The target is a WGR domain-containing protein from Sirenicapillariaceae, or possibly one domain of it: MNATITTIRKVTLNFFDPSCNSNKVWIGTVTSDGKFIAEWGRVLEGSHRQSKTKQFPSISQAENELDKKIAEKLGLWLSIHRNR

The starting binder is a 126-residue nanobody: QVQLQESGGGLVQAGGSLRLSCAASERTSSIFMMGWFRQGPGKEREFAAAISWDGGDTYYADSVKGRFTISRDNDKNTVYLQMNSLKPDDTAVYYCAAVRRRPTGRRPDSVINVYWGQGTQVTVSS

The two are predicted to dock like this:
């Protein structure tokens, strides 16, 4: 009985934009078996969510992918150009 | 729960200056970054400037470096964008944004909320 998969890290990004009346969510999850799971959609009404899963050789590599996606989704980090 | 109110937009001649303000409805220690984005006619919303809350580090898009200065006033829950040497290409709706981290109380989860303001119009005439 060792198929227990645990969550190593989970980050929920909520975006609240009154200029276009938009509430969106993005969720990134890293699991103990090295998967990165992205889910996204509208927050409204128990939204229909899309999902994508990537398998990585290690938890560290999955966490690097999570950090990269957070930066992309926040916009601020992409525009700042993390020098070095 | 955080509401952002921009002010200071308007019409200005090229070469002129404007100062934008963005007031947050309440201060919390969980806001860790505030900044400004802008959207010109027919363009996508793009980053302009940001300031971190804990260290006061500032970040600028290449297109505004040397002309725009972001600052904050912790006592008034307000961030400012001083815009100098304005050009017609700076014409845009300027949006304030704030990034707040909210722990869920259970590790390993975290919640990051991104709040946008309604926007303030800046028009730079030639």

The site combines a target strand, I8 to D17, with helical residues L74, L76 and W77 and nearby loops. The nanobody's CDR3 lies alongside the strand, joined to it by backbone hydrogen bonds, while CDR1, CDR2 and the framework meet the target around W77 and I80. Numbering runs sequentially along each chain, without an antibody scheme.

Every structure and binding effect here is computed, not measured. Each trial modifies the best design so far, the incumbent, and is compared with it.

What happens when the binder's CDR3 takes P108T and Y115R together?

Result: Predicted affinity falls sharply. P108 rested against target T7, I8 and R9, and Y115 against target F16. The variant cannot be placed reliably, and the paired changes leave the cause open.

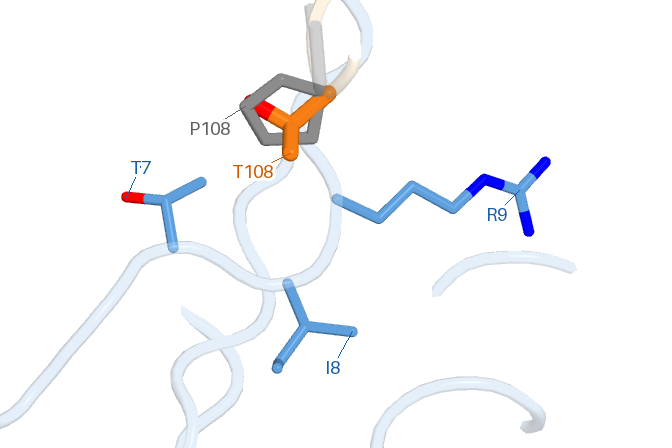
P108T near target T7, I8 and R9, with the old side chain gray, the new one orange and target residues blue. Dashes in these pictures mark polar contacts in a single prediction; some don't hold up in repeat predictions, and the text doesn't count them.

How does M33L in CDR1 fare alongside I112S in CDR3?

Result: This is a much poorer predicted binder. M33 touched target W77 and I112 touched target L13, but the new arrangement is uncertain. Serine's small polar side chain may be a poor substitute beside a leucine, though M33L could also contribute.

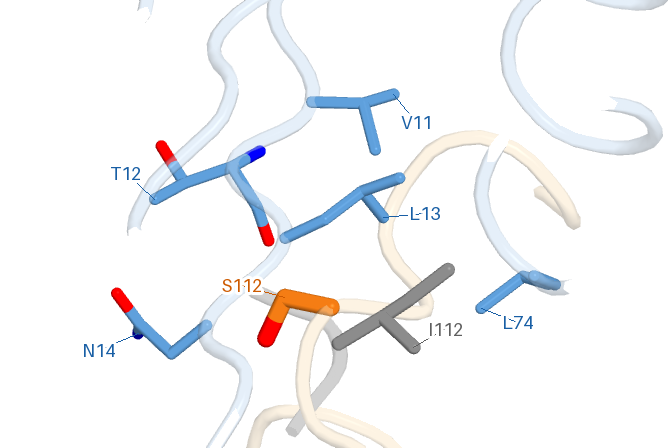
I112S, overlaid on the earlier pose, with target V11 to N14 and L74.

What does P103R do in CDR3?

Result: Predicted affinity is about the same. Neither proline nor arginine makes lasting contact with the target, and the starting design remains the incumbent.

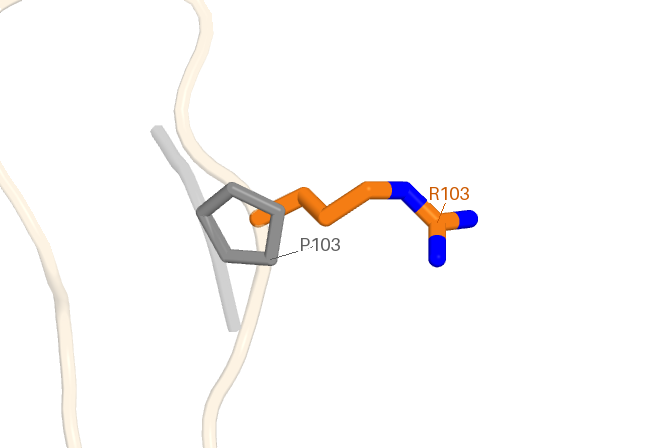
P103R, with no target residue close enough to draw.

What about Y59D in CDR2 with Y115G in CDR3?

Result: Predicted affinity drops steeply, and no dependable pose emerges. The tyrosines lay against target I80 and F16, respectively. Neither a charged aspartate nor a glycine offers a comparable nonpolar surface, so either could be responsible.

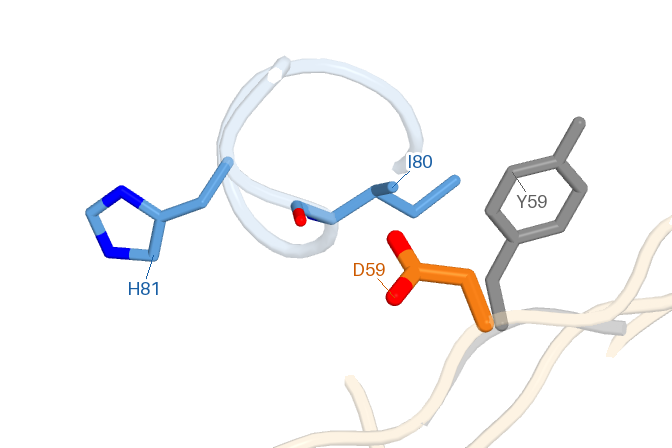
Y59D, overlaid on the earlier pose, with target I80 and H81.

How do the CDR3 changes S110M and I112K work out?

Result: The pair makes a far poorer predicted binder, with no settled placement. Both original residues hydrogen-bonded to the target strand through their backbones. Lysine would bring a charge next to target L13, a plausible problem that this trial cannot separate from S110M.

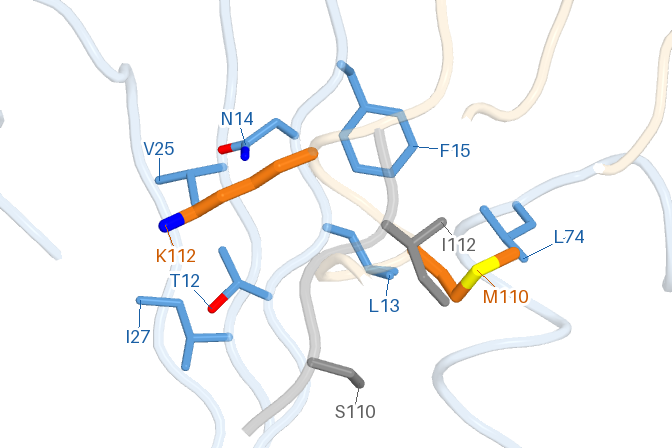
I112K and S110M, overlaid on the earlier pose, with target T12 to F15, V25, I27 and L74.

What comes of V111A alone, in CDR3?

Result: Predicted affinity falls a long way, and the pose becomes uncertain. V111 only grazed target T12 and N14, so contacts do not explain the loss. Beta-branched residues such as valine favor an extended backbone, which may help this stretch pair with the target.

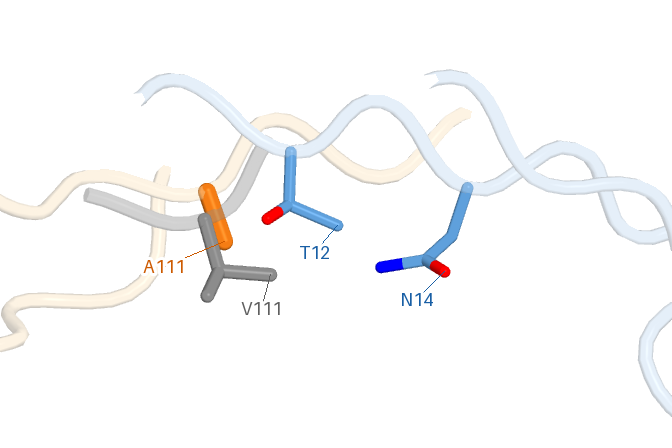
V111A beside target T12 and N14.

And Y115V by itself?

Result: It is a much poorer predicted binder. Tyrosine offered a broad aromatic face to target F16, which valine probably cannot match. Without a trustworthy pose, the new contacts are unknown.

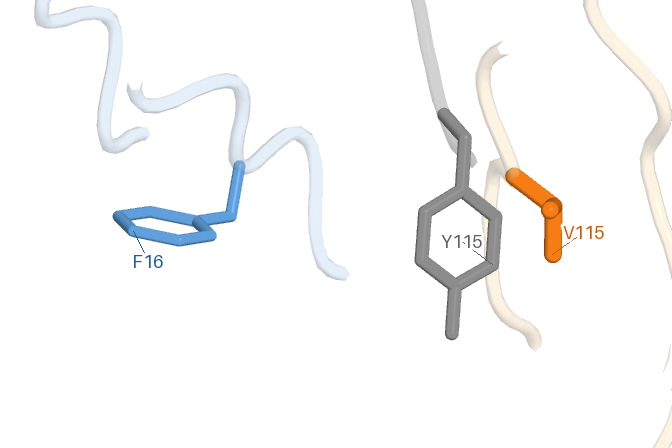
Y115V beside target F16.

What follows from combining N113Y and Y115H in CDR3?

Result: Predicted affinity falls. N113 hydrogen-bonded to target N14, and both original residues touched target F16. Histidine keeps a ring at 115, though a smaller, more polar one. The placement is unresolved, as is each change's share of the loss.

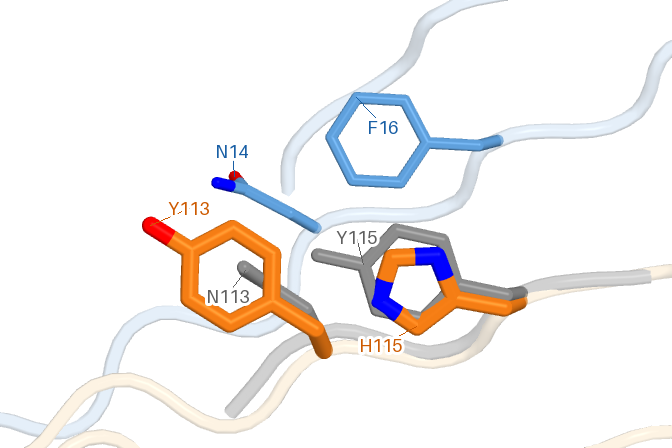
N113Y and Y115H with target N14 and F16.

How does CDR3 respond to V111E with V114A?

Result: The variant is a far poorer predicted binder and has no reliable pose. V114 touched target F15 and formed backbone hydrogen bonds with N14 and F16. Replacing both valines may make this segment less inclined to form a strand.

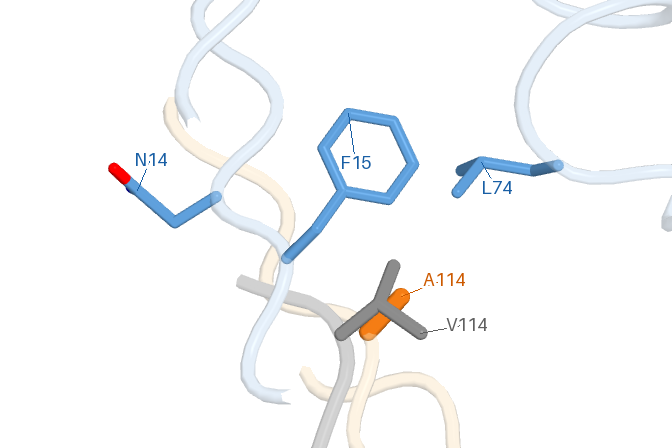
V114A with target N14, F15 and L74.

What does M33R do in CDR1?

Result: Predicted affinity rises, and this design becomes the incumbent. Like methionine, arginine lies against target W77. Its flat, positively charged tip can interact favorably with an aromatic ring, which may explain the gain. Elsewhere, binder P108 loses its backbone hydrogen bond to target K10.

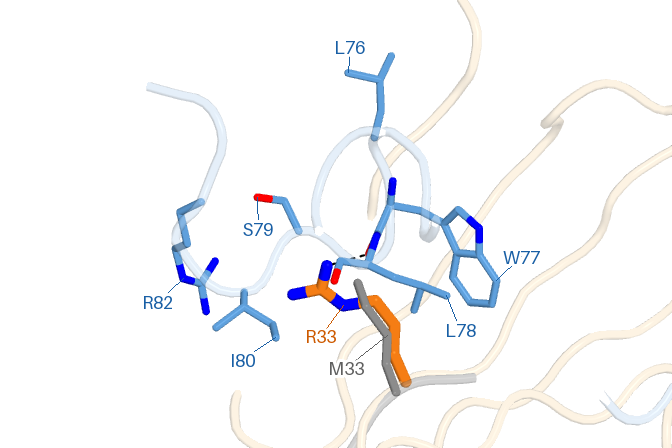
M33R with target L76 to I80 and R82.

With R33 in place, what is the effect of V114A alone?

Result: It is a poorer predicted binder. Alanine keeps the backbone bonds and the contact with target F15, but binder R33, F37 and A50 all lose touch with target W77. New contacts, binder Q1 with target F16 and binder F37 with target G75, apparently do not compensate. Valine's bulk may help seat the wider interface.

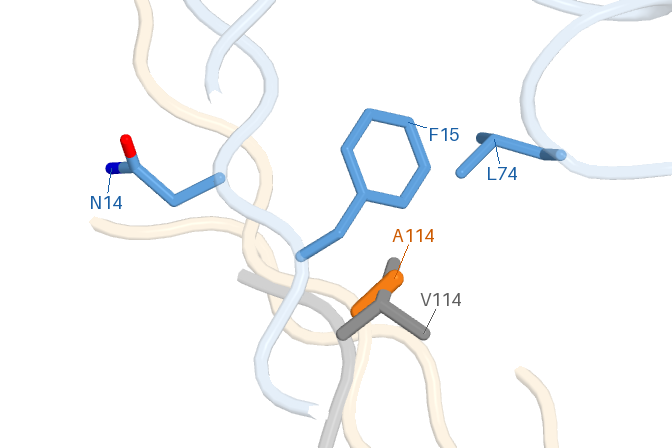
V114A beside target N14, F15 and L74.

Do A97S and S110A, both in CDR3, make a difference?

Result: Predicted affinity holds roughly level, so neither is kept. Serine at 97 still touches target W77, and alanine at 110 retains the backbone bonds to target K10 and T12, which need no side-chain hydroxyl. Binder P108 loses contact with target T7 and I8 at no evident net cost.

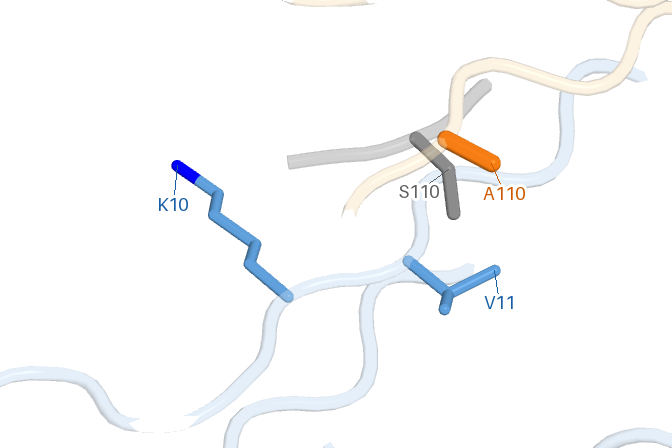
S110A beside target K10 and V11.

How does Y115V fare on the R33 background?

Result: Predicted affinity plunges. This time there is a pose to inspect: valine only brushes target F16, and binder N113 loses its contact with that ring too. The backbone bond between binder P108 and target K10 returns, but the aromatic pairing at 115 appears to matter more.

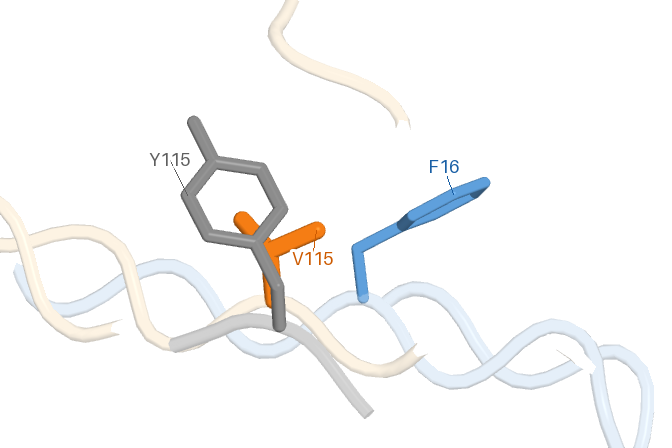
Y115V next to target F16.

What happens with V99I and P108G in CDR3?

Result: The combination is a better predicted binder, and both changes carry forward. Isoleucine keeps valine's contact with target W77 and also reaches L74, extending the hydrophobic contact. Glycine gives up proline's snug fit against target T7 to R9 and just skims R9 and K10. Extra packing or a more flexible loop could account for the gain, since neither change is tested alone.

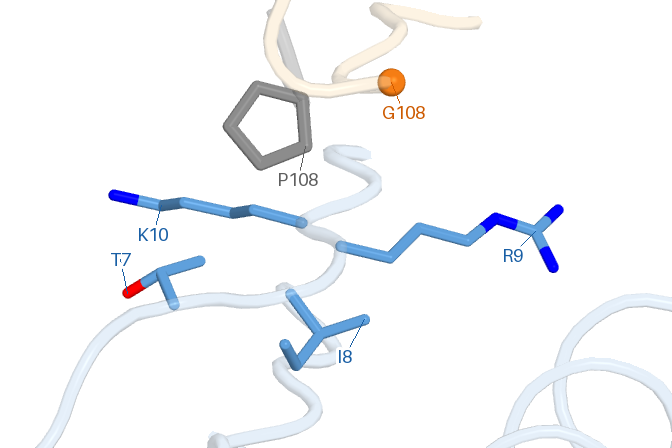
P108G with target T7 to K10.

What does V111I bring to CDR3?

Result: Predicted affinity scarcely moves, and valine stays. Isoleucine makes the same glancing contact with target T12 and N14. It is also beta-branched, which fits the idea that this position supports the strand's shape.

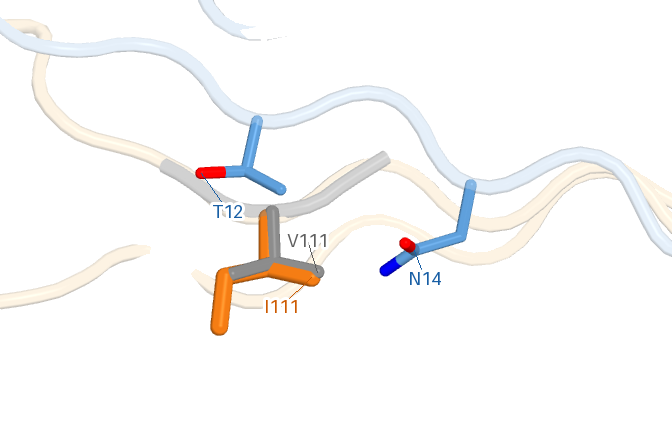
V111I beside target T12 and N14.

What about S110E, one residue earlier?

Result: Predicted affinity rises, and E110 joins the incumbent. The backbone bonds to target K10 and T12 persist, and binder R106 now touches target T7. A negative charge may suit the neighborhood of target R9 and K10, although no salt bridge from E110 appears in this model.

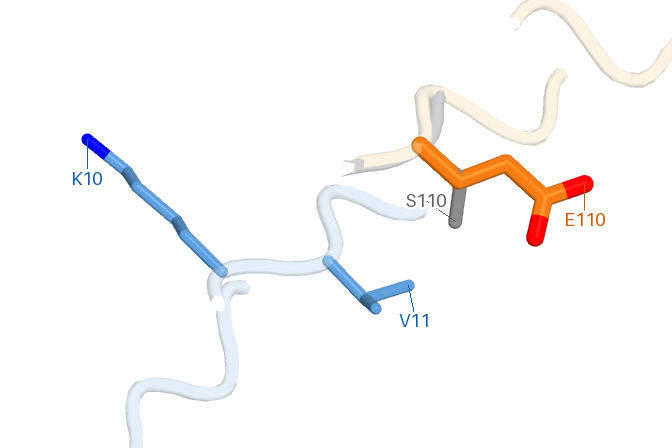
S110E beside target K10 and V11.

How do V111S and I112S perform together?

Result: They make a much poorer predicted binder. S111 still grazes the strand and S112 keeps its backbone bonds, but isoleucine's contacts with target L13 and L74 vanish. The pose shifts, separating binder F47, Y95 and R106 from target I80, S19 and T7, respectively.

Binder E110 gains a salt bridge to target R9 and contact with V11, and binder G108 gains a backbone bond to target K10. These seem unable to offset the lost hydrophobic packing, reduced strand preference, or both.

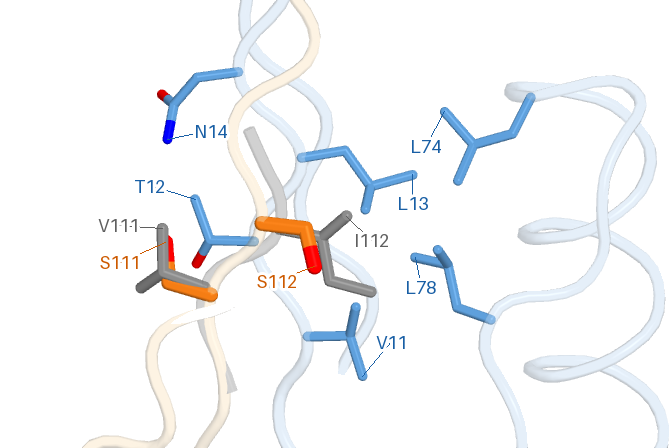
I112S and V111S with target V11 to N14, L74 and L78.

What does P103R do on the current incumbent?

Result: Predicted affinity is essentially unchanged, and proline stays. Neither residue at 103 holds a contact with the target. Binder R106 and D109 lose contacts with target T7 and K10, respectively, suggesting that these are peripheral.

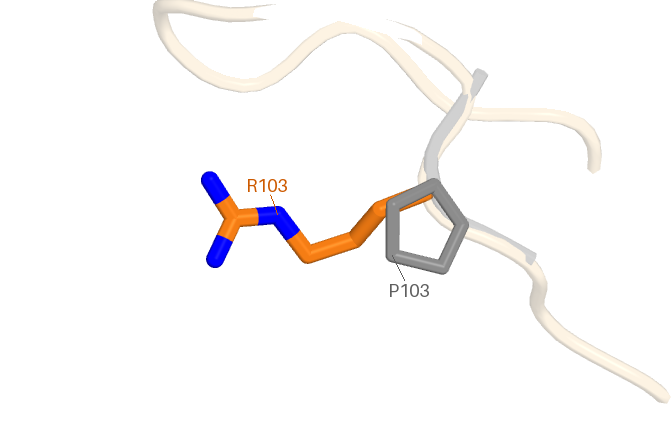
P103R, with no target residue near enough to show.

The best design carries M33R, V99I, P108G and S110E. It is a far better predicted binder than the start, with a confidently modelled interface: QVQLQESGGGLVQAGGSLRLSCAASERTSSIFRMGWFRQGPGKEREFAAAISWDGGDTYYADSVKGRFTISRDNDKNTVYLQMNSLKPDDTAVYYCAAIRRRPTGRRGDEVINVYWGQGTQVTVSS

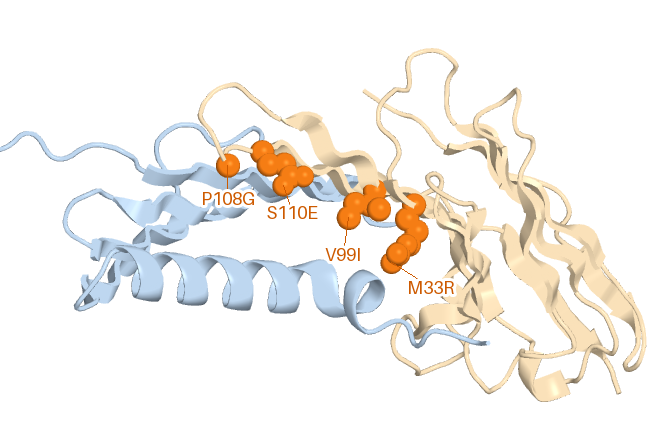
The final complex, with the target pale blue, the binder pale orange and side chains that differ from the start as orange spheres.

For this target, the predictions favor a CDR3 that pairs with the strand from K10 to F16 through binder positions 110, 112 and 114, continued by framework W116. Backbone bonds alone appear insufficient. Keep beta-branched valine or isoleucine at binder 111, isoleucine at 112 against target L13 and L74, valine at 114 against F15, and tyrosine at 115 against F16. Glutamate is favored at 110, near the strand's basic residues.

On the helical side, the models favor arginine at binder 33 against target W77. Isoleucine at 99 reaches L74 and W77, though its benefit is seen only together with G108. The final model also retains binder F47 and Y59 against target I80, and the salt bridge from binder R45 to target D17, none of them tested alone.

The predictions argue against shrinking binder 111, 114 or 115. Polar or charged residues at 112 also look risky, although they appear only in paired changes. Position 103 makes no lasting target contact and gains nothing from arginine.